# Substitutions in a minibinder against ribonuclease Sa

The target is bacterial guanyl-specific ribonuclease Sa.

Target sequence: MLAAGALAVTPGWARGPAIQDVGSVALAELPSEAQTTDRLIRAGGPFPYPKDGTVFGNRERLLPIKPRGHYREYTVKTPGARDRGARRIVCGGRPPTRPETCFYTGDHYASFRRIVY

Starting binder sequence: MARRRGWEIVEVDGFFYIRINLRGYEDVDLDADDLESLSPALQRYVREVVRRYAPRKLSRRYRNYVEKEGNELLVFFRRRR

Structure prediction before any mutation:
């Protein structure tokens, strides 16, 4: 929200969504591969893909806006694929092994749902 | 080798992307994440593959995102906006 000139309307995604505006999903309802990734995140690895645990920039502002370095991405294996596929978990907060919030995407960061534990 | 197109459509869980072999393209940035970050030659090739072979159900405007994985480039589609 900007100064008084913006009183009537909060710009759409200019500040990013509030956490409760992101849809949600129970971890138990996600594929078992996502549950495996969640365990690896909490254990601190080892991770099967080189990009796991690297910074996720949130450049399209689909998640709550946070300082750079807040979010990390992790691969969720796609059965039958020989590559990383499109499934990911993105977690924010410190330490990485006990993140504040995690989000699941099955479409390569095009949409997210917050994981409820 | 003459029979290989150097690319394939991957479709899993109702989601699809294109996997392109990077043989002959040596300087692909590991951090490339959109089409504009690729060399001009590779951009042209990717655009041609997408134009000819993307499913017709991509009738809406889209933006391509890319991800290098080993010697392959994964090309994803997102609706614009």
């Amino acid at each position: 929200m900007l100064a008084a000139g913006a009183l009537a309307v909060t710009p759409g995604w200019a500040r990013g969504p509030a956490i409760q505006d992101v849809g949600s999903v129970a971890l138990a309802e996600l594929p078992s591969e996502a549950q495996t990734t969640d365990r690896l995140i909490r254990a601190g690895g080892p991770f099967p893909y080189p990009k796991d645990g690297t910074v996720f920039g949130n450049r399209e502002r689909l998640l709550p806006i946070k300082p750079r370095g807040h979010y990390r991405e992790y691969t969720v294996k796609t059965p039958g694929a020989r590559d990383r596929g499109a499934r990911r978990i993105v977690c924010g907060g410190r330490p990485p092994t006990r993140p504040e919030t995690c989000f699941y995407t099955g479409d390569h960061y095009a949409s997210f749902r917050r994981i409820v534990y | 080798m003459a029979r290989r197109r150097g690319w394939e459509i991957v479709e899993v869980d109702g989601f699809f992307y294109i996997r392109i072999n990077l043989r002959g393209y040596e300087d692909v940035d590991l951090d490339a994440d959109d089409l504009e970050s690729l060399s001009p030659a590779l951009q042209r090739y990717v655009r041609e593959v997408v134009r000819r072979y993307a499913p017709r159900k991509l009738s809406r405007r889209y933006r391509n995102y890319v991800e290098k994985e080993g010697n392959e480039l994964l090309v994803f589609f997102r609706r614009r906006r």

All structures and binding outcomes described here are computed predictions, not measurements.

## 1. p.Arg19Lys and p.Phe76Trp

In the starting design, the initial baseline, binder Arg19 salt-bridges target Asp83, and binder Phe76 rests against target Ala86 and His108. Is this variant a weaker or stronger partner?

Weaker, the prediction suggests. Trp76 adds a hydrogen bond to target His108, but Lys19 makes no lasting contact. The binder shifts, and its Glu67 loses a salt bridge to target Arg88. Lysine's shorter reach or tryptophan's bulk could be responsible.

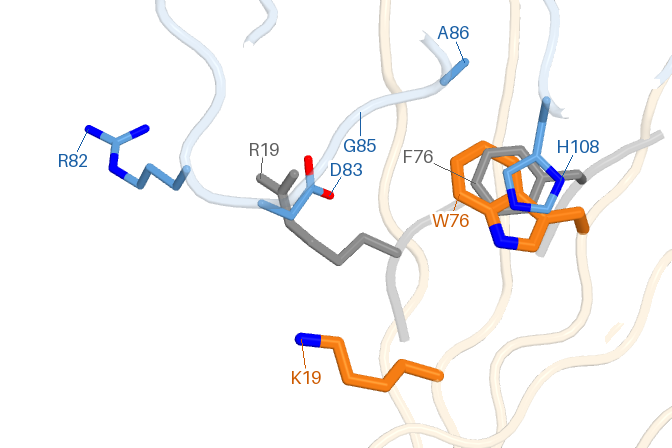
p.Arg19Lys and p.Phe76Trp near target Asp83 and His108, with old side chains gray, new ones orange and target residues blue. In every panel, a dashed line is a polar contact in that particular model; only those that persist from model to model count as bonds in the text.

## 2. p.Tyr17Asn and p.Glu67Tyr

Binder Tyr17 hydrogen-bonds to target Asp83, while binder Glu67 salt-bridges target Arg84 and Arg88 and hydrogen-bonds to target His108. Do these substitutions hurt binding?

Yes, predicted binding suffers badly, and no reliable pose emerges. Tyrosine lacks glutamate's charge, and asparagine may be too short to reach its partner.

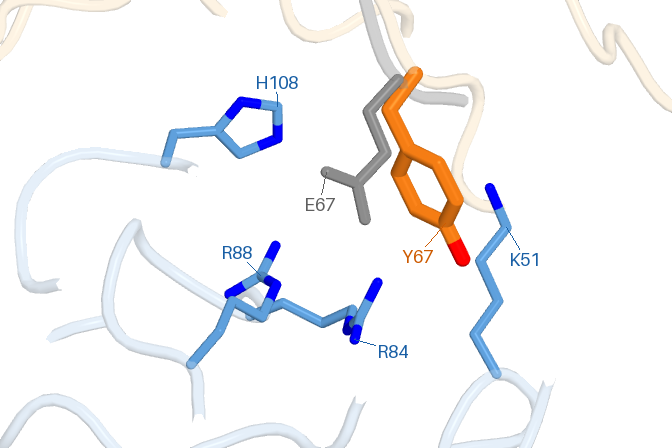
p.Glu67Tyr overlaid on the baseline pose, near target Arg84 and Arg88.

## 3. p.Glu72Pro and p.Leu74Ile

Binder Glu72 pairs with target Arg82, and binder Leu74 touches target Asp83. How do these substitutions affect affinity?

Predicted affinity decreases. Ile74 keeps its contact, but Pro72 loses the salt bridge. Proline, lacking a backbone NH, may also disturb the fourth strand.

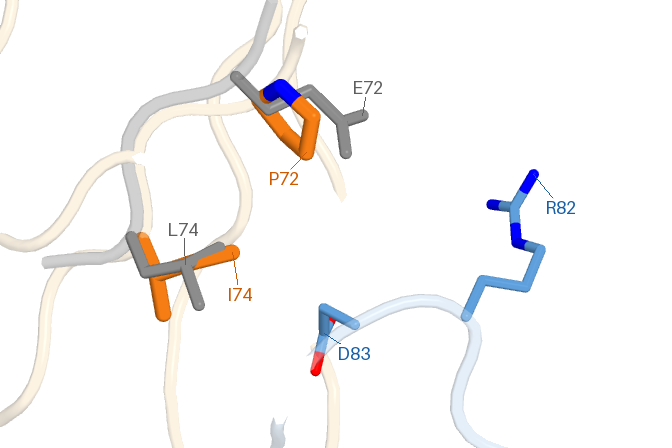
p.Glu72Pro and p.Leu74Ile beside target Arg82 and Asp83.

## 4. p.Glu67Tyr and p.Phe76Met

Binder Glu67 engages target Arg84 and Arg88, and binder Phe76 meets target Ala86 and His108. Is this variant weaker or stronger?

It is predicted to be far weaker, with no dependable placement. Sharing p.Glu67Tyr with variant 2 points toward the lost charge, although methionine may contribute.

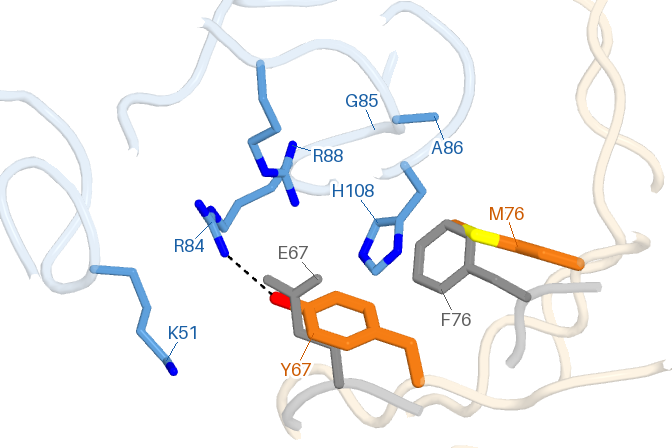
p.Glu67Tyr and p.Phe76Met with target Arg84, Arg88 and His108.

## 5. p.Asp33Tyr and p.Phe76Thr

Asp33, in a binder loop, salt-bridges target Arg59, while binder Phe76 lies against target Ala86 and His108. Does replacing them hurt binding?

Yes, modelled binding weakens. Tyr33 touches target Arg59 without pairing charges, and Thr76 reaches only target His108. Both losses plausibly matter.

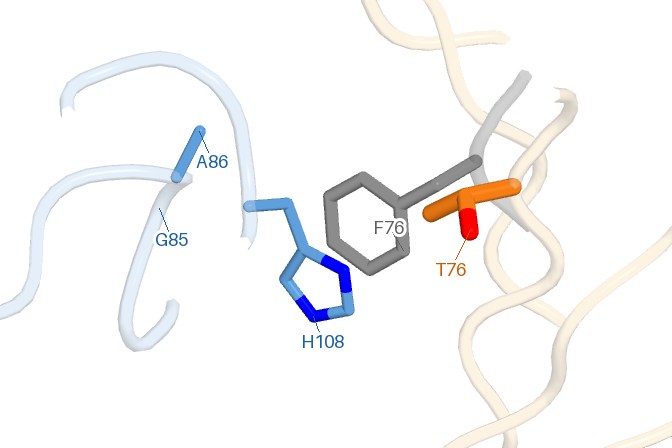
p.Phe76Thr near target Ala86 and His108.

## 6. p.Glu69Tyr and p.Glu72Gln

Binder Glu69 hydrogen-bonds to the backbone of target Arg84, and binder Glu72 salt-bridges target Arg82. What happens to affinity?

Computed affinity falls. Tyr69 gains contact with target Tyr49 but loses the hydrogen bond, and Gln72 merely grazes target Asp83. As in variant 3, losing the Glu72 bridge is a possible cause.

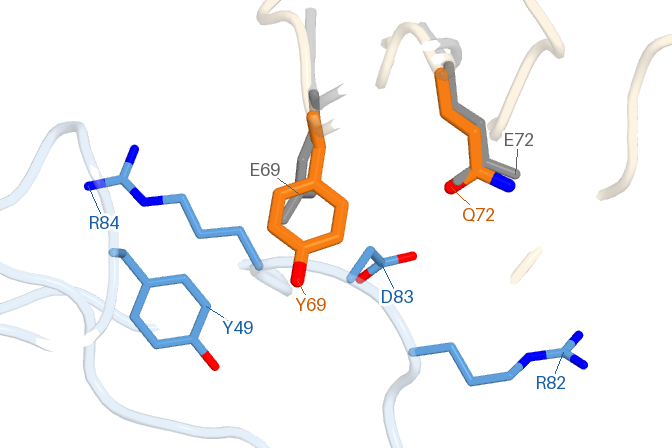
p.Glu69Tyr and p.Glu72Gln among target Tyr49, Arg82 and Arg84.

## 7. p.Phe15Tyr and p.Tyr17Val

On the binder's second strand, Phe15 touches target Ala86 and Asp107, and Tyr17 hydrogen-bonds to target Asp83. Do these substitutions make a weaker or stronger partner?

Much weaker, by prediction, and the pose is uncertain. Valine cannot supply tyrosine's hydrogen bond, and the added hydroxyl at 15 may crowd the target.

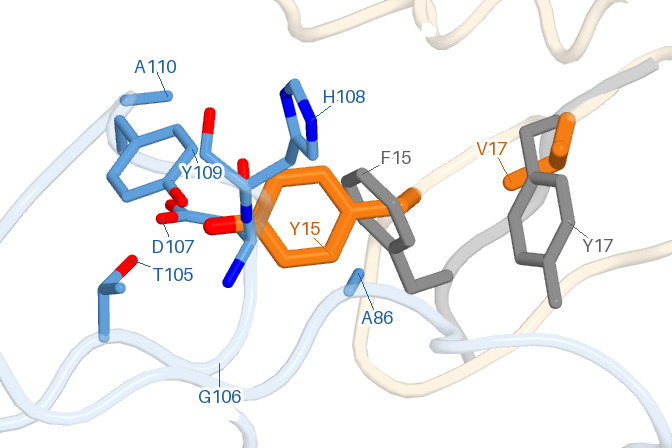
p.Phe15Tyr and p.Tyr17Val overlaid on the baseline pose, near target Ala86 and Asp107.

## 8. p.Glu69Gly

Binder Glu69 bonds to the backbone of target Arg84 but lies near the like-charged target Asp83. Does removing its side chain hurt binding?

No, predicted binding is essentially unchanged, and the baseline stays. Gly69 has no stable contact, while binder Glu8 gains a salt bridge to target Arg82. That bridge, or relief from repulsion at 69, may offset the lost bond.

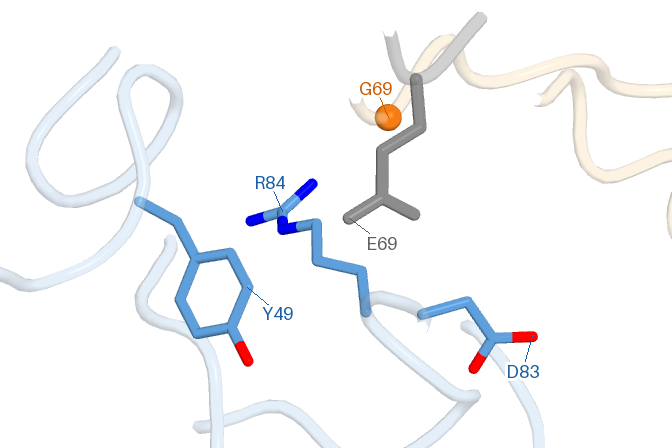
p.Glu69Gly beside target Asp83 and Arg84.

## 9. p.Asp33Trp and p.Phe76Asn

Binder Asp33 pairs with target Arg59, and binder Phe76 contacts target Ala86 and His108. What is the effect on affinity?

Expected affinity drops sharply, leaving no trustworthy pose. Like variant 5, this removes a charge and an aromatic contact together, and these replacements may be harder to accommodate.

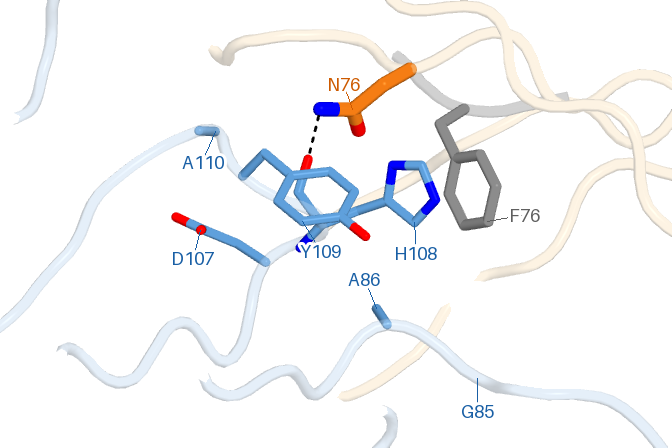
p.Phe76Asn near target Ala86 and His108.

## 10. p.Asn64Leu and p.Glu69Asp

On the binder's third strand, Asn64 has no regular target contact, while Glu69 touches target Asp83 and Arg84. Is this variant a weaker or stronger partner?

Stronger, the prediction indicates, and it becomes the baseline. Asp69 keeps the same contacts, including the backbone hydrogen bond, Leu64 makes none, and binder Glu8 pairs with target Arg82. The shorter acid may fit better, or leucine may steady the strand.

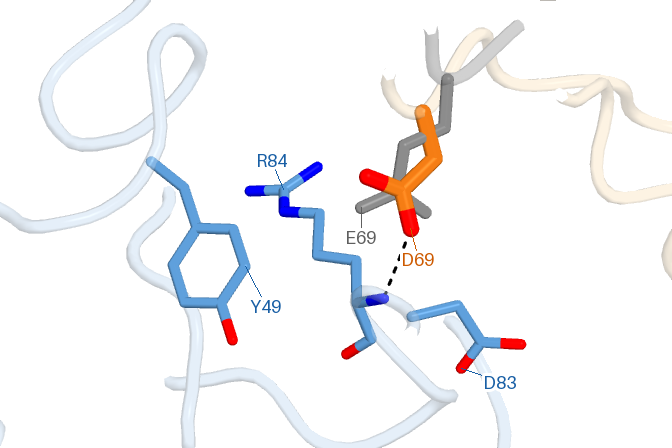
p.Glu69Asp beside target Asp83 and Arg84.

## 11. p.Phe76His

Binder Phe76 now touches target Gly85, Ala86 and His108. Does histidine here hurt binding?

No, modelled binding stays about level, and the baseline keeps phenylalanine. His76 touches only target His108, and binder Asp13 loses its bridge to target Arg87. A ring against the target histidine may be enough here.

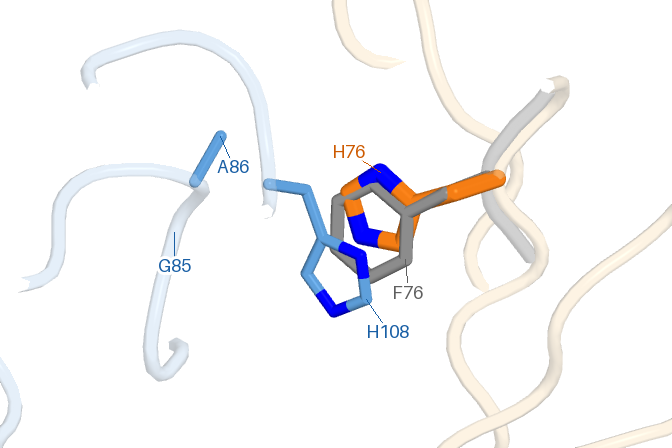
p.Phe76His with target Gly85, Ala86 and His108.

## 12. p.Phe16Ile

Phe16, on the binder's second strand, makes no persistent target contact. How does isoleucine affect affinity?

Predicted affinity increases, and the substitution joins the baseline. Ile16 also stays off the target, although binder Arg81 now touches target Leu62. The contacts do not clearly explain the gain, which may come from packing within the binder.

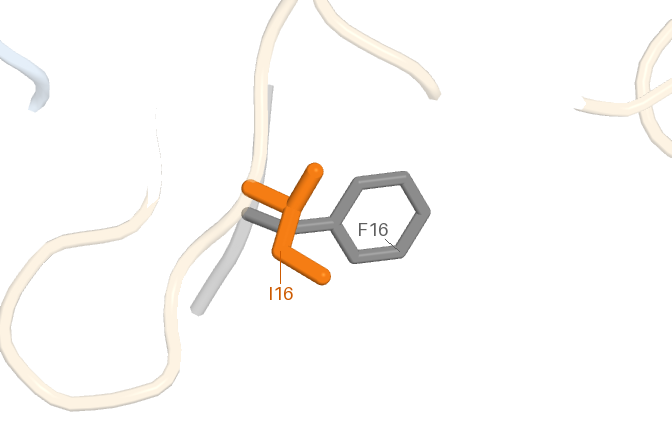
p.Phe16Ile, with no target residue near enough to draw.

## 13. p.Asp69Glu

Binder Asp69 lies against target Asp83 and bonds to the backbone of target Arg84. Does restoring glutamate make a weaker or stronger partner?

Weaker, according to the prediction. Glu69 keeps those contacts; elsewhere, binder Leu30 leaves target Pro50 and binder Arg78 meets target Tyr109. This isolates a preference for aspartate, perhaps because a shorter side chain gives up less freedom to form the same bond.

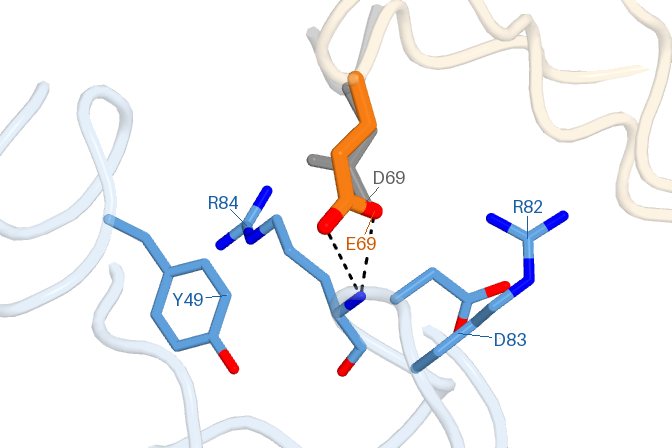
p.Asp69Glu near target Asp83 and Arg84.

## 14. p.Asp13Trp and p.Tyr17Leu

Binder Asp13 salt-bridges target Arg87 from a loop, and binder Tyr17 hydrogen-bonds to target Asp83. Do these substitutions hurt binding?

Yes, severely in the prediction, with no convincing pose. Both polar interactions give way to hydrophobic side chains. Variant 11 tolerates losing the Asp13 bridge, so suspicion falls on the missing tyrosine or tryptophan's bulk.

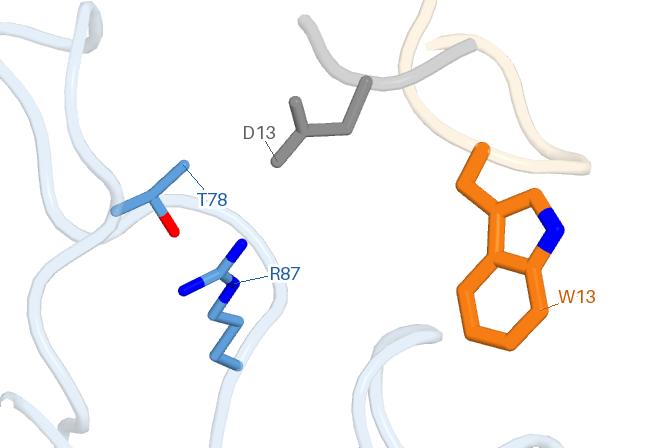
p.Asp13Trp overlaid on the baseline pose, near target Thr78 and Arg87.

## 15. p.Phe15Arg and p.Arg19Glu

Binder Phe15 contacts target Ala86, Asp107 and His108, while binder Arg19 pairs with target Asp83. How does affinity respond?

Computed affinity falls steeply, and the binder cannot be placed reliably. Glu19 probably repels target Asp83, while Arg15 may bury a charge at a packing site.

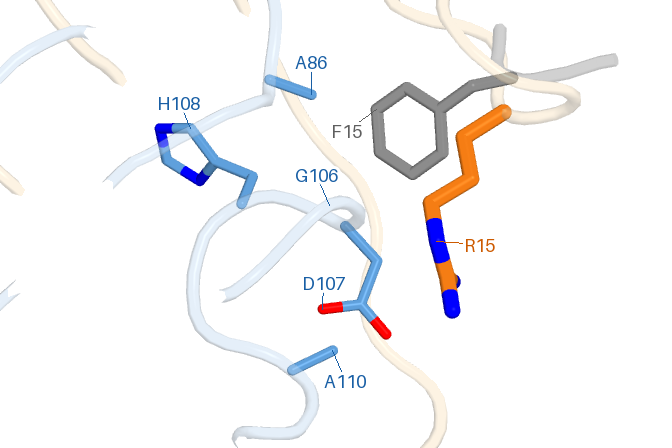
p.Phe15Arg overlaid on the baseline pose, near target Ala86 and Asp107.

## 16. p.Glu67Trp and p.Phe76His

Binder Glu67 bridges target Arg84 and Arg88, and binder Phe76 touches target Ala86 and His108. Is this variant weaker or stronger?

Far weaker, as modelled, with no credible pose. Since p.Phe76His alone is about neutral in variant 11, replacing the acid with bulky tryptophan is the likelier cause.

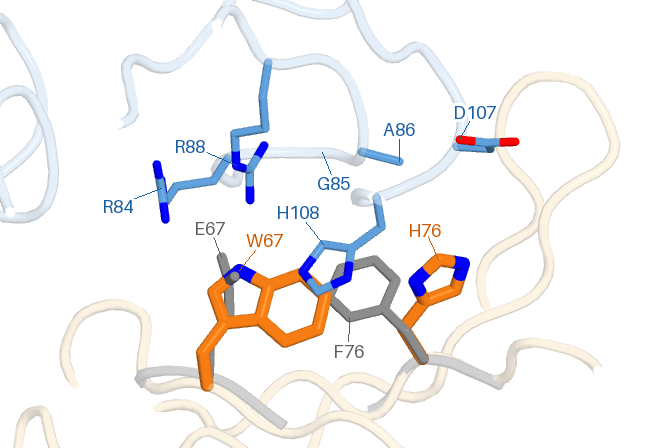
p.Glu67Trp and p.Phe76His overlaid on the baseline pose, near target Arg84, Arg88 and His108.

## 17. p.Tyr65Phe and p.Glu67Leu

Binder Tyr65 hydrogen-bonds to target Glu60, and binder Glu67 engages target Arg84, Arg88 and His108. Does replacing them hurt binding?

Yes, predicted binding is much poorer, and the pose is unresolved. Both side chains lose their polar groups, probably leaving target charges without partners.

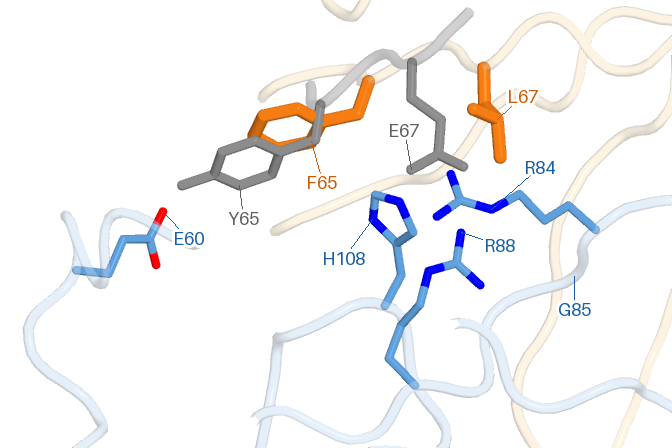
p.Tyr65Phe and p.Glu67Leu with target Glu60, Arg84 and Arg88.

## 18. p.Phe15Ile and p.Tyr45Arg

Binder Phe15 touches target Ala86, Asp107 and His108, while Tyr45, on the binder's helix, has no lasting target contact. What happens to affinity?

Predicted affinity rises, and both substitutions enter the baseline. Ile15 still meets target Ala86 and Asp107, and Arg45 stays off the target. Binder Asp13 gains a hydrogen bond to target Thr78, though binder Tyr17 and Phe76 lose some packing. Isoleucine may fit more neatly, or arginine may help indirectly; neither is tested alone.

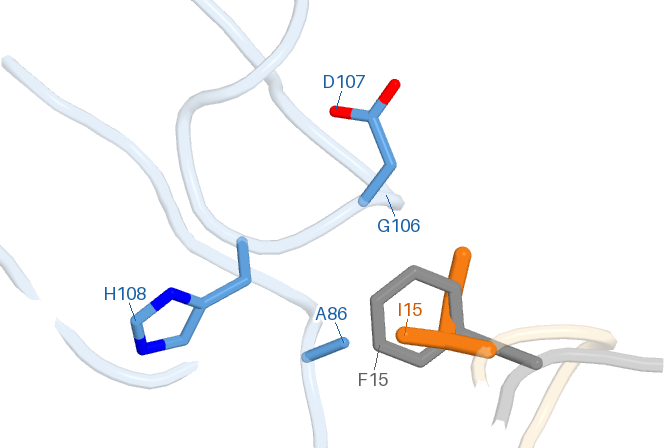
p.Phe15Ile beside target Ala86, Asp107 and His108.

## 19. p.Arg19Leu and p.Phe76Tyr

Binder Arg19 salt-bridges target Asp83, and binder Phe76 rests on target His108. Is this variant a weaker or stronger partner?

Much weaker, the prediction suggests, with no reliable placement. Leucine cannot form the salt bridge, a plausible cause given variants 1 and 15, though tyrosine's hydroxyl may also interfere.

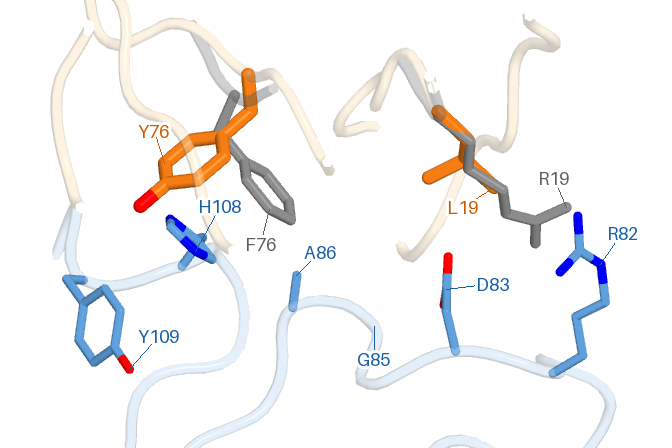
p.Arg19Leu and p.Phe76Tyr overlaid on the baseline pose, near target Asp83 and His108.

## What this target wants from a binder

Variant 18 is the best design, predicted to bind far better than the start. It carries p.Phe15Ile, p.Phe16Ile, p.Tyr45Arg, p.Asn64Leu and p.Glu69Asp.

Final sequence: MARRRGWEIVEVDGIIYIRINLRGYEDVDLDADDLESLSPALQRRVREVVRRYAPRKLSRRYRLYVEKDGNELLVFFRRRR

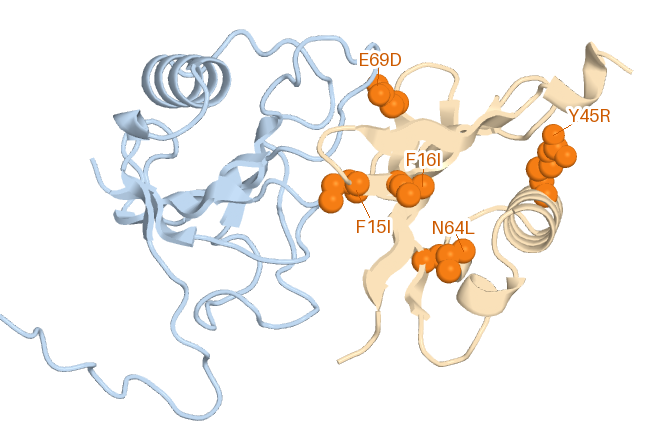
The final complex, with the target pale blue, the binder pale orange and substituted side chains as orange spheres.

The predictions favor binder strands and loops that offer acids to the target's arginines: Glu67 to target Arg84 and Arg88, Glu8 and Glu72 to target Arg82, Asp13 to target Arg87, and Asp33 and Asp34 to target Arg59. The target's acids take hydrogen-bond donors and positive charges, with binder Tyr17 and Arg19 at target Asp83, and binder Tyr65 and Arg78 at target Glu60.

They also favor aspartate over glutamate at binder position 69, a hydrophobic side chain at 15, and a modest ring, phenylalanine or histidine, at 76. Positions outside the interface can matter too, as Ile16 shows.

The predictions argue most strongly against uncharged, bulky residues at 67 and against replacing Tyr17 or Arg19, and they also discourage removing the acids at 33 and 72. These warnings all rest on paired substitutions, so each residue's share remains an inference.